# Mutations in a nanobody against a putative sterol carrier protein

The target is a putative sterol carrier protein from Desulfitobacterium.

Target sequence: MNSPKALMDDFIKKTEEKAELTSSINGVYQYDFSASDHGVWSVTFENGKAVYKEGEVQDPVVTIKAKFDTFVDFYQGKLNAMSAVMTGKIKIKGNMSAAMKMQQFL

Starting nanobody, numbered sequentially along the chain: QVQLVESGGGLVQAGGSLRLSCAASGFTVSSYMMAWFRRAPGKEREFVAAILKSGGKTYYTDSVKGRFTISRDHAKNTVSLQMNSLRPEDTAVYYCARVNFNLYSDDDDEDYYWGQGTRVTVSA

Structure prediction before any mutation:
Amino acid sequence: MNSPKALMDDFIKKTEEKAELTSSINGVYQYDFSASDHGVWSVTFENGKAVYKEGEVQDPVVTIKAKFDTFVDFYQGKLNAMSAVMTGKIKIKGNMSAAMKMQQFL
Amino acid sequence: QVQLVESGGGLVQAGGSLRLSCAASGFTVSSYMMAWFRRAPGKEREFVAAILKSGGKTYYTDSVKGRFTISRDHAKNTVSLQMNSLRPEDTAVYYCARVNFNLYSDDDDEDYYWGQGTRVTVSA
Repeated sequence: MNSPKALMDDFIKKTEEKAELTSSINGVYQYDFSASDHGVWSVTFENGKAVYKEGEVQDPVVTIKAKFDTFVDFYQGKLNAMSAVMTGKIKIKGNMSAAMKMQQFL
Repeated sequence: QVQLVESGGGLVQAGGSLRLSCAASGFTVSSYMMAWFRRAPGKEREFVAAILKSGGKTYYTDSVKGRFTISRDHAKNTVSLQMNSLRPEDTAVYYCARVNFNLYSDDDDEDYYWGQGTRVTVSA
């Protein structure tokens, strides 16, 4: 995956494949890739659907901050999520439980 | 004053078990994310296990999954690490940590309160 848009497109497919999990989630999840110049992105879960956009949001449930290539490694199963958090490779602000639940799509 | 005191370390043969305990004072363990880290000789401190404040969900580094269990006891204000099927590679000083609410900070050294550590030696 060479871009945040490509990663987000793939993630939306995963949310469609797991409809019951997607329906159990509500709120806005922010993904801050700005440290590697890949922008700030968000995924909104509402009414059993997930959509993404580029741009900061005001009151996300959680913000996950990482360099984009580091997040791709995590997304592809190459990094343990909590190990990445505890070593500072992925930083989380807000609802940690909500952030960790996202792993169920992967 | 925040204080964490680990105990339960010792010498054990490979395949054996140990239970580590972390007594906390100055705060309530169930109000924070709590974690165990370890430092093997000549290596950096690494993450072992964590338990979240809300719901008590647990997480483990890959090398200990299925063998180690983190738990907490509200009444005793302790966090424990049950270590089963121990291997020589588990030899380390084990540290209990309270994780700060704000893991978003760029200064990772301020994100933890650390205990003094307890030594675990696993012989072949």

Every structure and binding outcome here comes from prediction, and none has been measured.

## Step 1: Y to W at position 104, D to I at position 106

This pair of mutations is predicted to destabilize the complex. In the binder's CDR3, W104 keeps the tyrosine's packing against target T63, K65, K91, I92 and K93 but loses its hydrogen bond to target D32. Uncharged I106 gives up a salt bridge to target K91, although binder D111 forms one instead. The lost polar contacts may explain the decline, and the starting design remains the baseline.

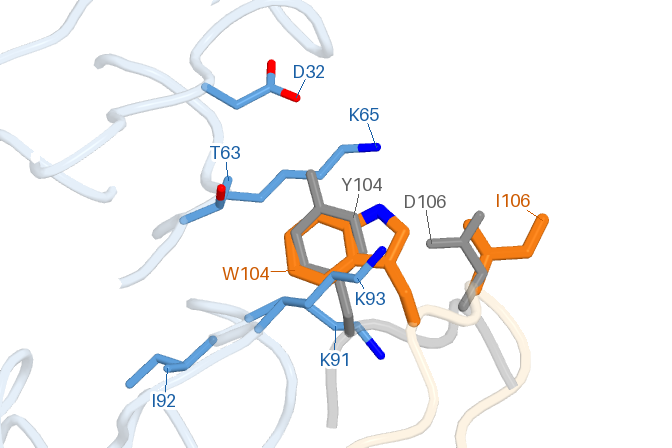
W replacing Y104 and I replacing D106 near target D32, K65, K91 and K93, with old side chains gray, new ones orange and target residues blue. Each close-up shows one of several predicted models, with close polar atoms joined by dashes; the text goes by what most predictions agree on, which may be fewer bonds.

## Step 2: Y to M at position 59, D to E at position 106

A large destabilization is predicted, and the binder cannot be placed reliably. In the baseline, Y59 of CDR2 rests against target M82 and M100. Because E106 conserves the negative charge, losing that aromatic ring is the likelier cause.

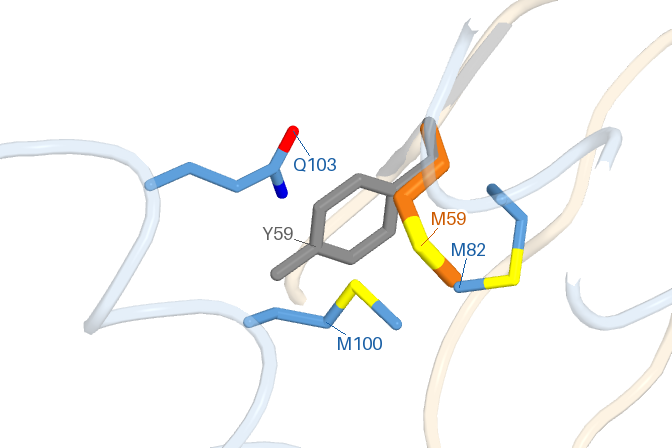
M replacing Y59, overlaid on the baseline pose beside target M82, M100 and Q103.

## Step 3: K to H at position 57, Y to R at position 104

Predicted stability is essentially unchanged, so the baseline stays. Neither residue at CDR2 position 57 engages the target steadily. R104 gives up the tyrosine's broad contacts and only grazes target K93, while binder F101 gains packing against target V85, M86 and M96, which may compensate.

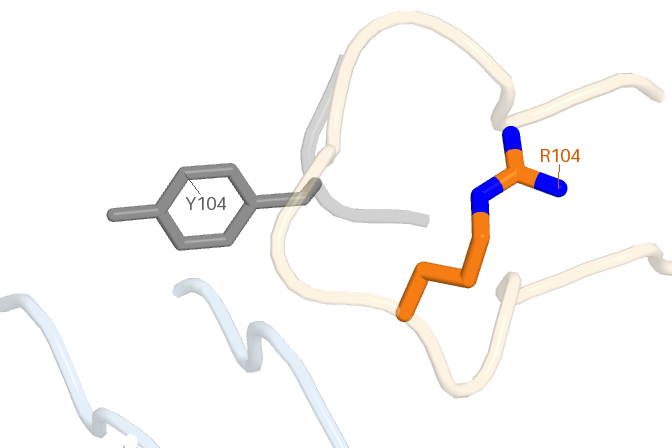
R replacing Y104, with the old binder overlaid on the new pose.

## Step 4: Y to A at position 59, D to G at position 108

These mutations are predicted to destabilize the complex severely, leaving no dependable binding mode. Binder D108 in CDR3 only brushes target G88 and K91, so suspicion falls on A59, which is too short to cover target M82 and M100 as tyrosine does.

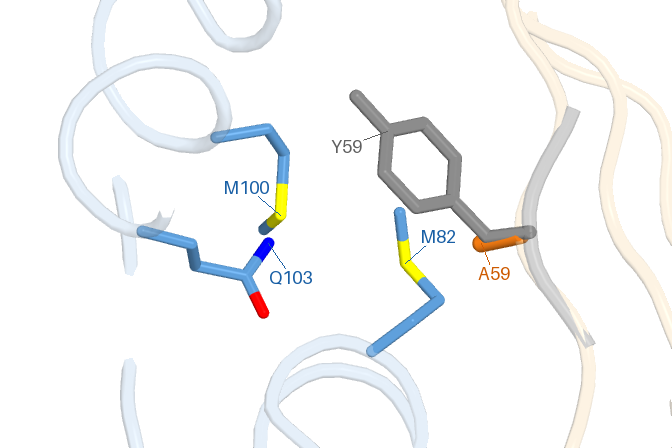
A replacing Y59, overlaid on the baseline pose near target M82, M100 and Q103.

## Step 5: K to H at position 57, L to D at position 103

This pair is predicted to stabilize the complex and enters the baseline. H57 makes no lasting contact. In CDR3, L103 lightly touches target V85, K91, I92 and M96, whereas D103 grazes only target K93. Binder F101 gains packing against target V85, while Y104 loses contact with target D32 and I92. An acid may suit this lysine-rich edge better than a poorly buried leucine, but neither mutation is tested alone.

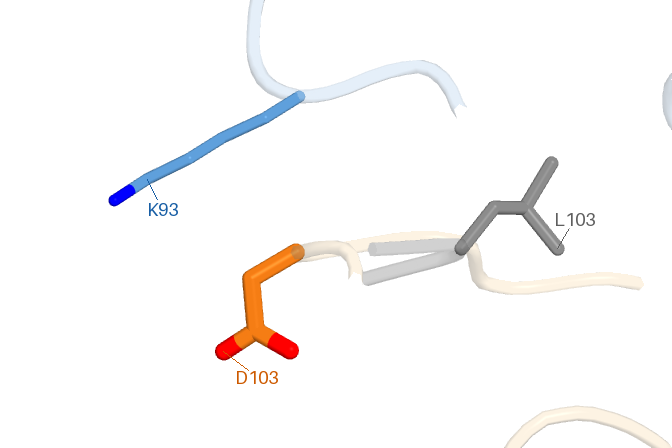
D replacing L103 near target K93, with the old binder overlaid on the new pose.

## Step 6: L to V at position 52, Y to M at position 59

The prediction is a sharp destabilization, with no trustworthy pose. In the baseline's CDR2, L52 lies against target M96 and S97, and Y59 against target M82 and M100. Shortening one side chain and removing the other's ring probably undermines this patch.

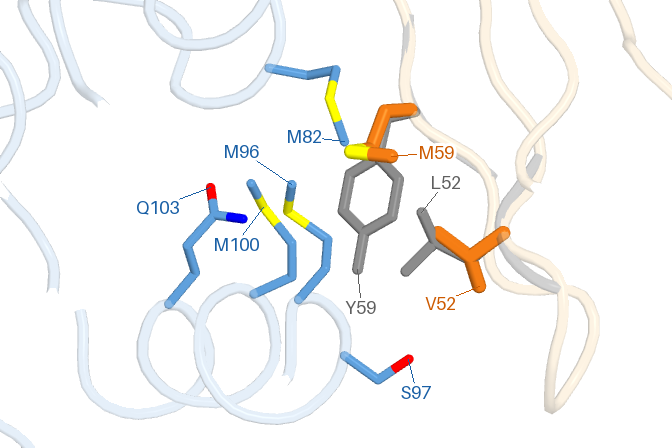
V replacing L52 and M replacing Y59, overlaid on the baseline pose near target M82, M96, S97 and M100.

## Step 7: A to V at position 35, Y to F at position 59

Together these are predicted to destabilize the complex. F59 preserves the packing against target M82 and M100. In CDR1, V35 meets target M86 more fully than alanine does, but binder V99 loses its contact there. Crowding around that methionine or the missing hydroxyl could be responsible; the contacts do not settle it.

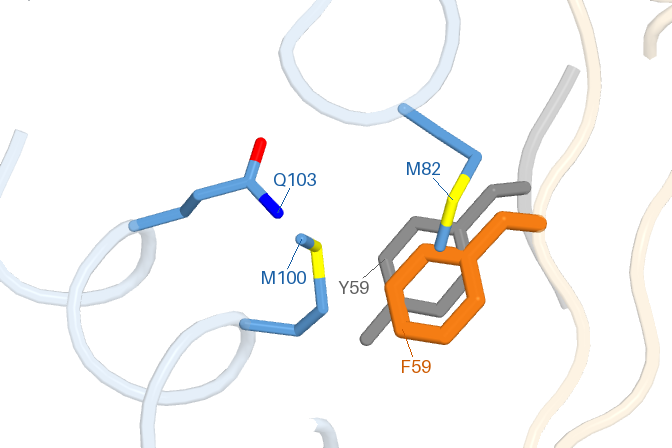
F replacing Y59 beside target M82, M100 and Q103.

## Step 8: A to Y at position 50, D to E at position 103

Strong destabilization is predicted, and the binder's placement becomes uncertain. A50 in CDR2 already skims target M82 and M86, so tyrosine probably finds too little room. E103 is a milder change, though it may contribute.

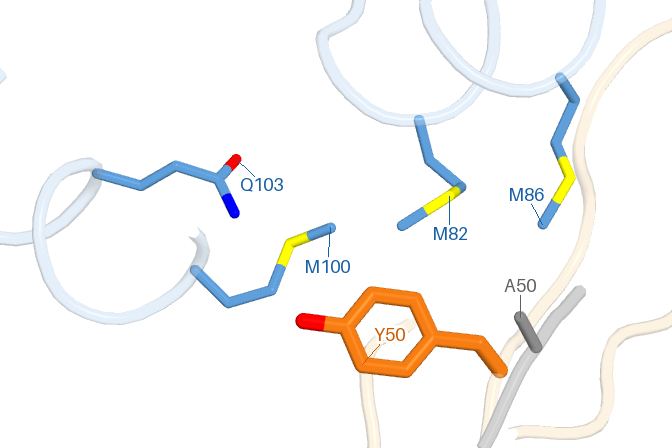
Y replacing A50 among target M82, M86, M100 and Q103.

## Step 9: A to D at position 35, Y to W at position 59

This step is predicted to destabilize the complex greatly and yields no reliable pose. D35 would put a charge beside nonpolar target M86, and W59 a larger ring against target M82 and M100. Either could disrupt the fit.

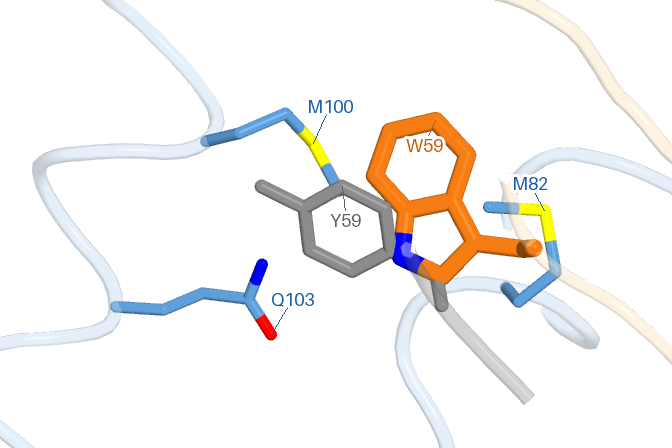
W replacing Y59 near target M82, M100 and Q103.

## Step 10: L to D at position 52, Y to L at position 112

The complex is predicted to be destabilized. D52 trades leucine's packing against target M96 and S97 for a faint touch on S97. In CDR3, L112 scarcely reaches target M86, which the tyrosine lies against. Reduced nonpolar contact at both sites is a plausible cause.

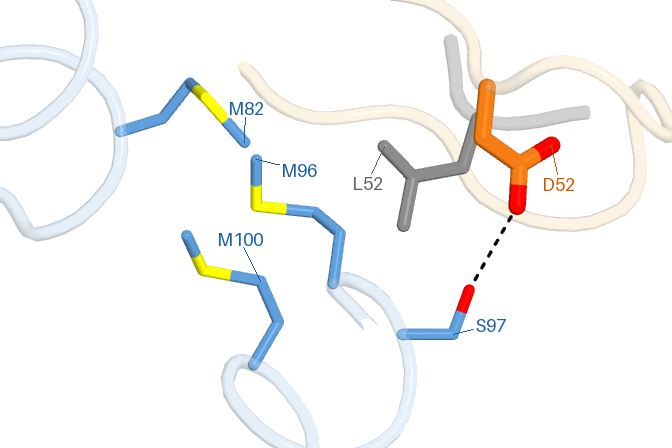
D replacing L52 near target M82, M96, S97 and M100.

## Step 11: L to W at position 52, S to H at position 54

These CDR2 mutations are predicted to destabilize the complex heavily, and no convincing pose emerges. In the baseline, L52 already fits against target M96 and S97, and S54 just reaches S97. The larger rings may push the loop away.

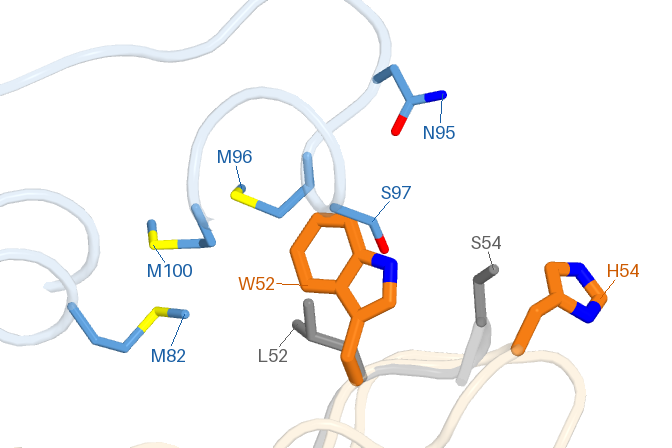
W replacing L52 and H replacing S54, overlaid on the baseline pose near target N95, M96 and S97.

## Step 12: Y to N at position 59, Y to K at position 104

Severe destabilization is predicted, with the binding mode unresolved. N59 removes the ring covering target M82 and M100, while K104 would bring positive charge toward target K65, K91 and K93. Since arginine at 104 is tolerated in step 3, position 59 is the stronger suspect.

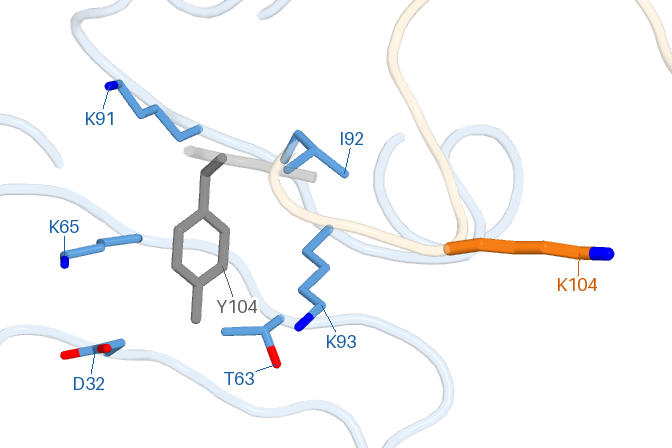
K replacing Y104, overlaid on the baseline pose near target D32, K65, K91 and K93.

## Step 13: S to K at position 54, Y to H at position 112

The pair is predicted to leave stability about the same and is not kept. K54 grazes target S97 as serine does, and H112 loses the packing against target M86. That contact therefore seems dispensable, which points to D52 as the costlier mutation in step 10.

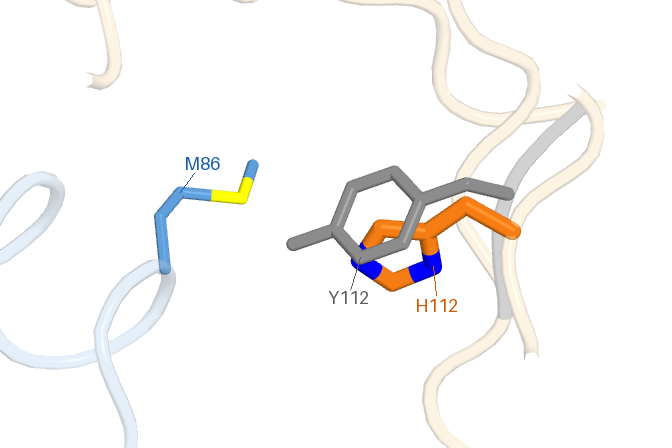
H replacing Y112 near target M86.

## Step 14: N to G at position 102

This single CDR3 mutation is predicted to stabilize the complex and joins the baseline. N102 only brushes target K93, and G102 has no steady contact. Nearby, however, binder Y104 regains packing against target I92, and binder S105 forms a backbone-to-backbone hydrogen bond with it. Glycine's flexibility may let the loop settle more comfortably, even though binder V99 loses its packing against target M86.

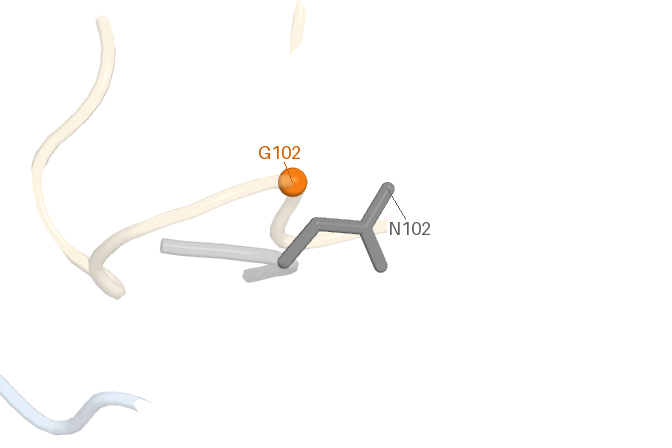
G replacing N102 in the binder.

## Step 15: F to L at position 101, Y to D at position 104

Stabilization is predicted, and both mutations are carried forward. The contacts explain this poorly: L101 touches target V85 and M96 more lightly than phenylalanine, D104 loses all the tyrosine's packing, and binder S105 no longer bonds to target I92.

Binder V99 does regain target M86, and in the resulting design binder D103 hydrogen-bonds to the backbone of target G94 and N95. A better-seated loop, or added negative charge near the target's lysines, may outweigh the losses.

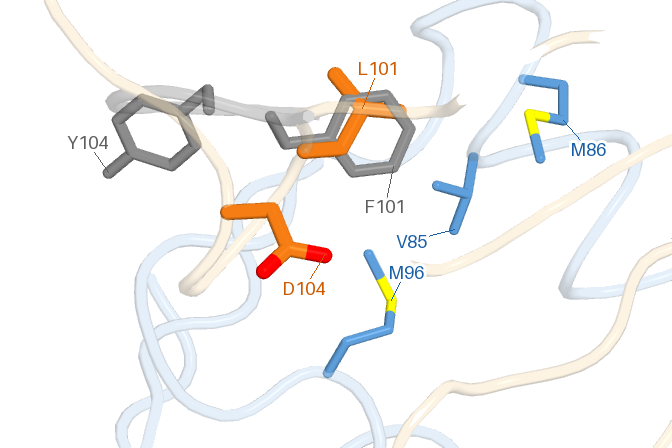
L replacing F101 and D replacing Y104, with target V85, M86 and M96 drawn and the old binder overlaid on the new pose.

## Step 16: M to D at position 33, D to F at position 111

These mutations are predicted to destabilize the complex substantially. In CDR1, D33 loses methionine's packing against target M82, and binder L52 loses its packing against target S97. CDR3 position 111 has no stable contact before or after. The loss at M82 probably matters most, despite new packing of binder L101 against target M86 and M96.

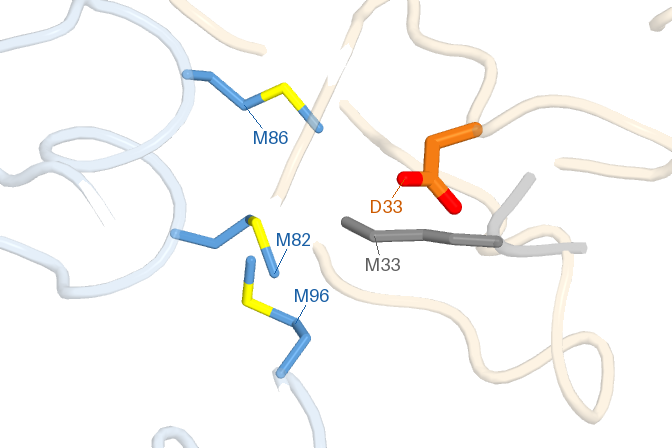
D replacing M33 near target M82, M86 and M96.

## Step 17: S to E at position 54, D to T at position 106

No appreciable change in stability is predicted, and the baseline stands. E54 only skims target N95 and S97. Binder position 106, initially salt-bridged to target K91, now makes no persistent contact with either side chain, so both sites appear peripheral.

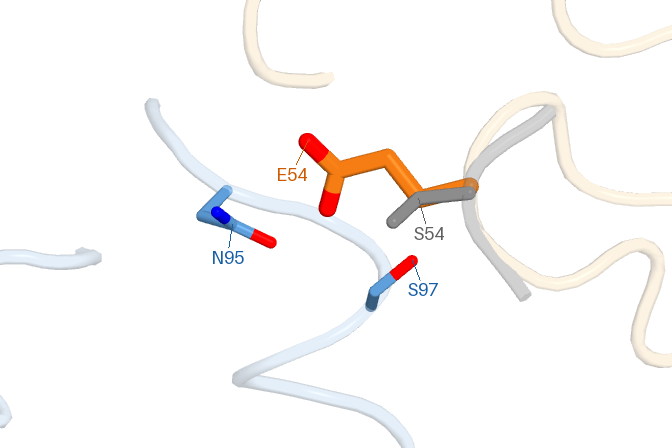
E replacing S54 beside target N95 and S97.

## Step 18: M to N at position 33, D to F at position 103

A large destabilization is predicted, along with a shifted pose. N33 loses contact with target M82, as D33 does. F103 exchanges the hydrogen bonds to target G94 and N95 for packing against target T63, K65, K91, I92 and K93, and binder Y60 loses its backbone hydrogen bond to target N80. The new aromatic contacts apparently cannot offset these losses.

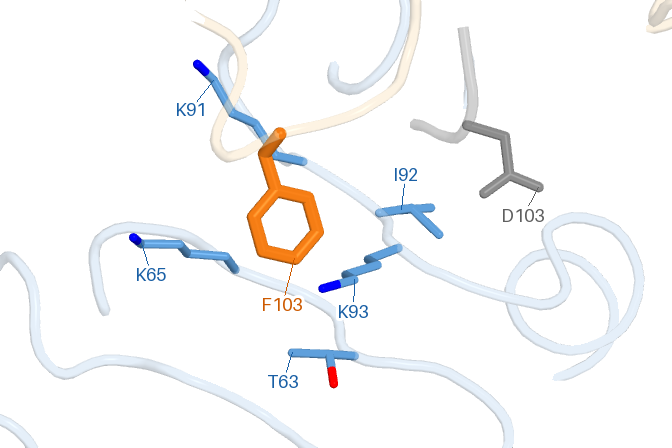
F replacing D103 near target T63, K65, K91, I92 and K93, with the old binder overlaid on the new pose.

## Final design and target preferences

The best design is the baseline from step 15, whose complex is predicted to be far more stable than the starting one. It carries K to H at position 57, F to L at 101, N to G at 102, L to D at 103 and Y to D at 104.

Final sequence: QVQLVESGGGLVQAGGSLRLSCAASGFTVSSYMMAWFRRAPGKEREFVAAILKSGGHTYYTDSVKGRFTISRDHAKNTVSLQMNSLRPEDTAVYYCARVNLGDDSDDDDEDYYWGQGTRVTVSA

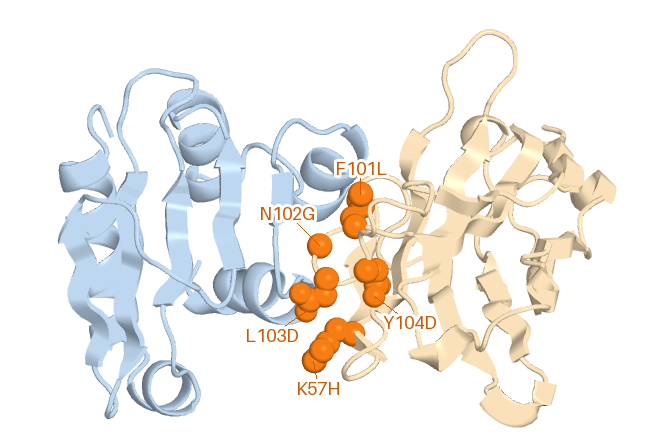
The final complex, with the target pale blue, the binder pale orange and side chains that differ from the start as orange spheres.

The predictions favor a close nonpolar fit around the target's helical methionines. Binder M33, F47 and Y59 cover target M82, with Y59 also reaching target M100. Binder F37, F47, V99 and the more replaceable Y112 surround target M86. At the margins, binder L52 rests against target S97, and binder Y60 and D62 hydrogen-bond to target N80.

In CDR3, they favor glycine at 102, the only mutation tested alone, within a less aromatic, more acidic stretch that includes L101, D104 and a D103 bonded to the target's backbone.

They disfavor replacing Y59, putting polar or acidic side chains at binder positions 33, 35 or 52, and adding large rings at 50 or 52, although each of these cautions is inferred from paired mutations.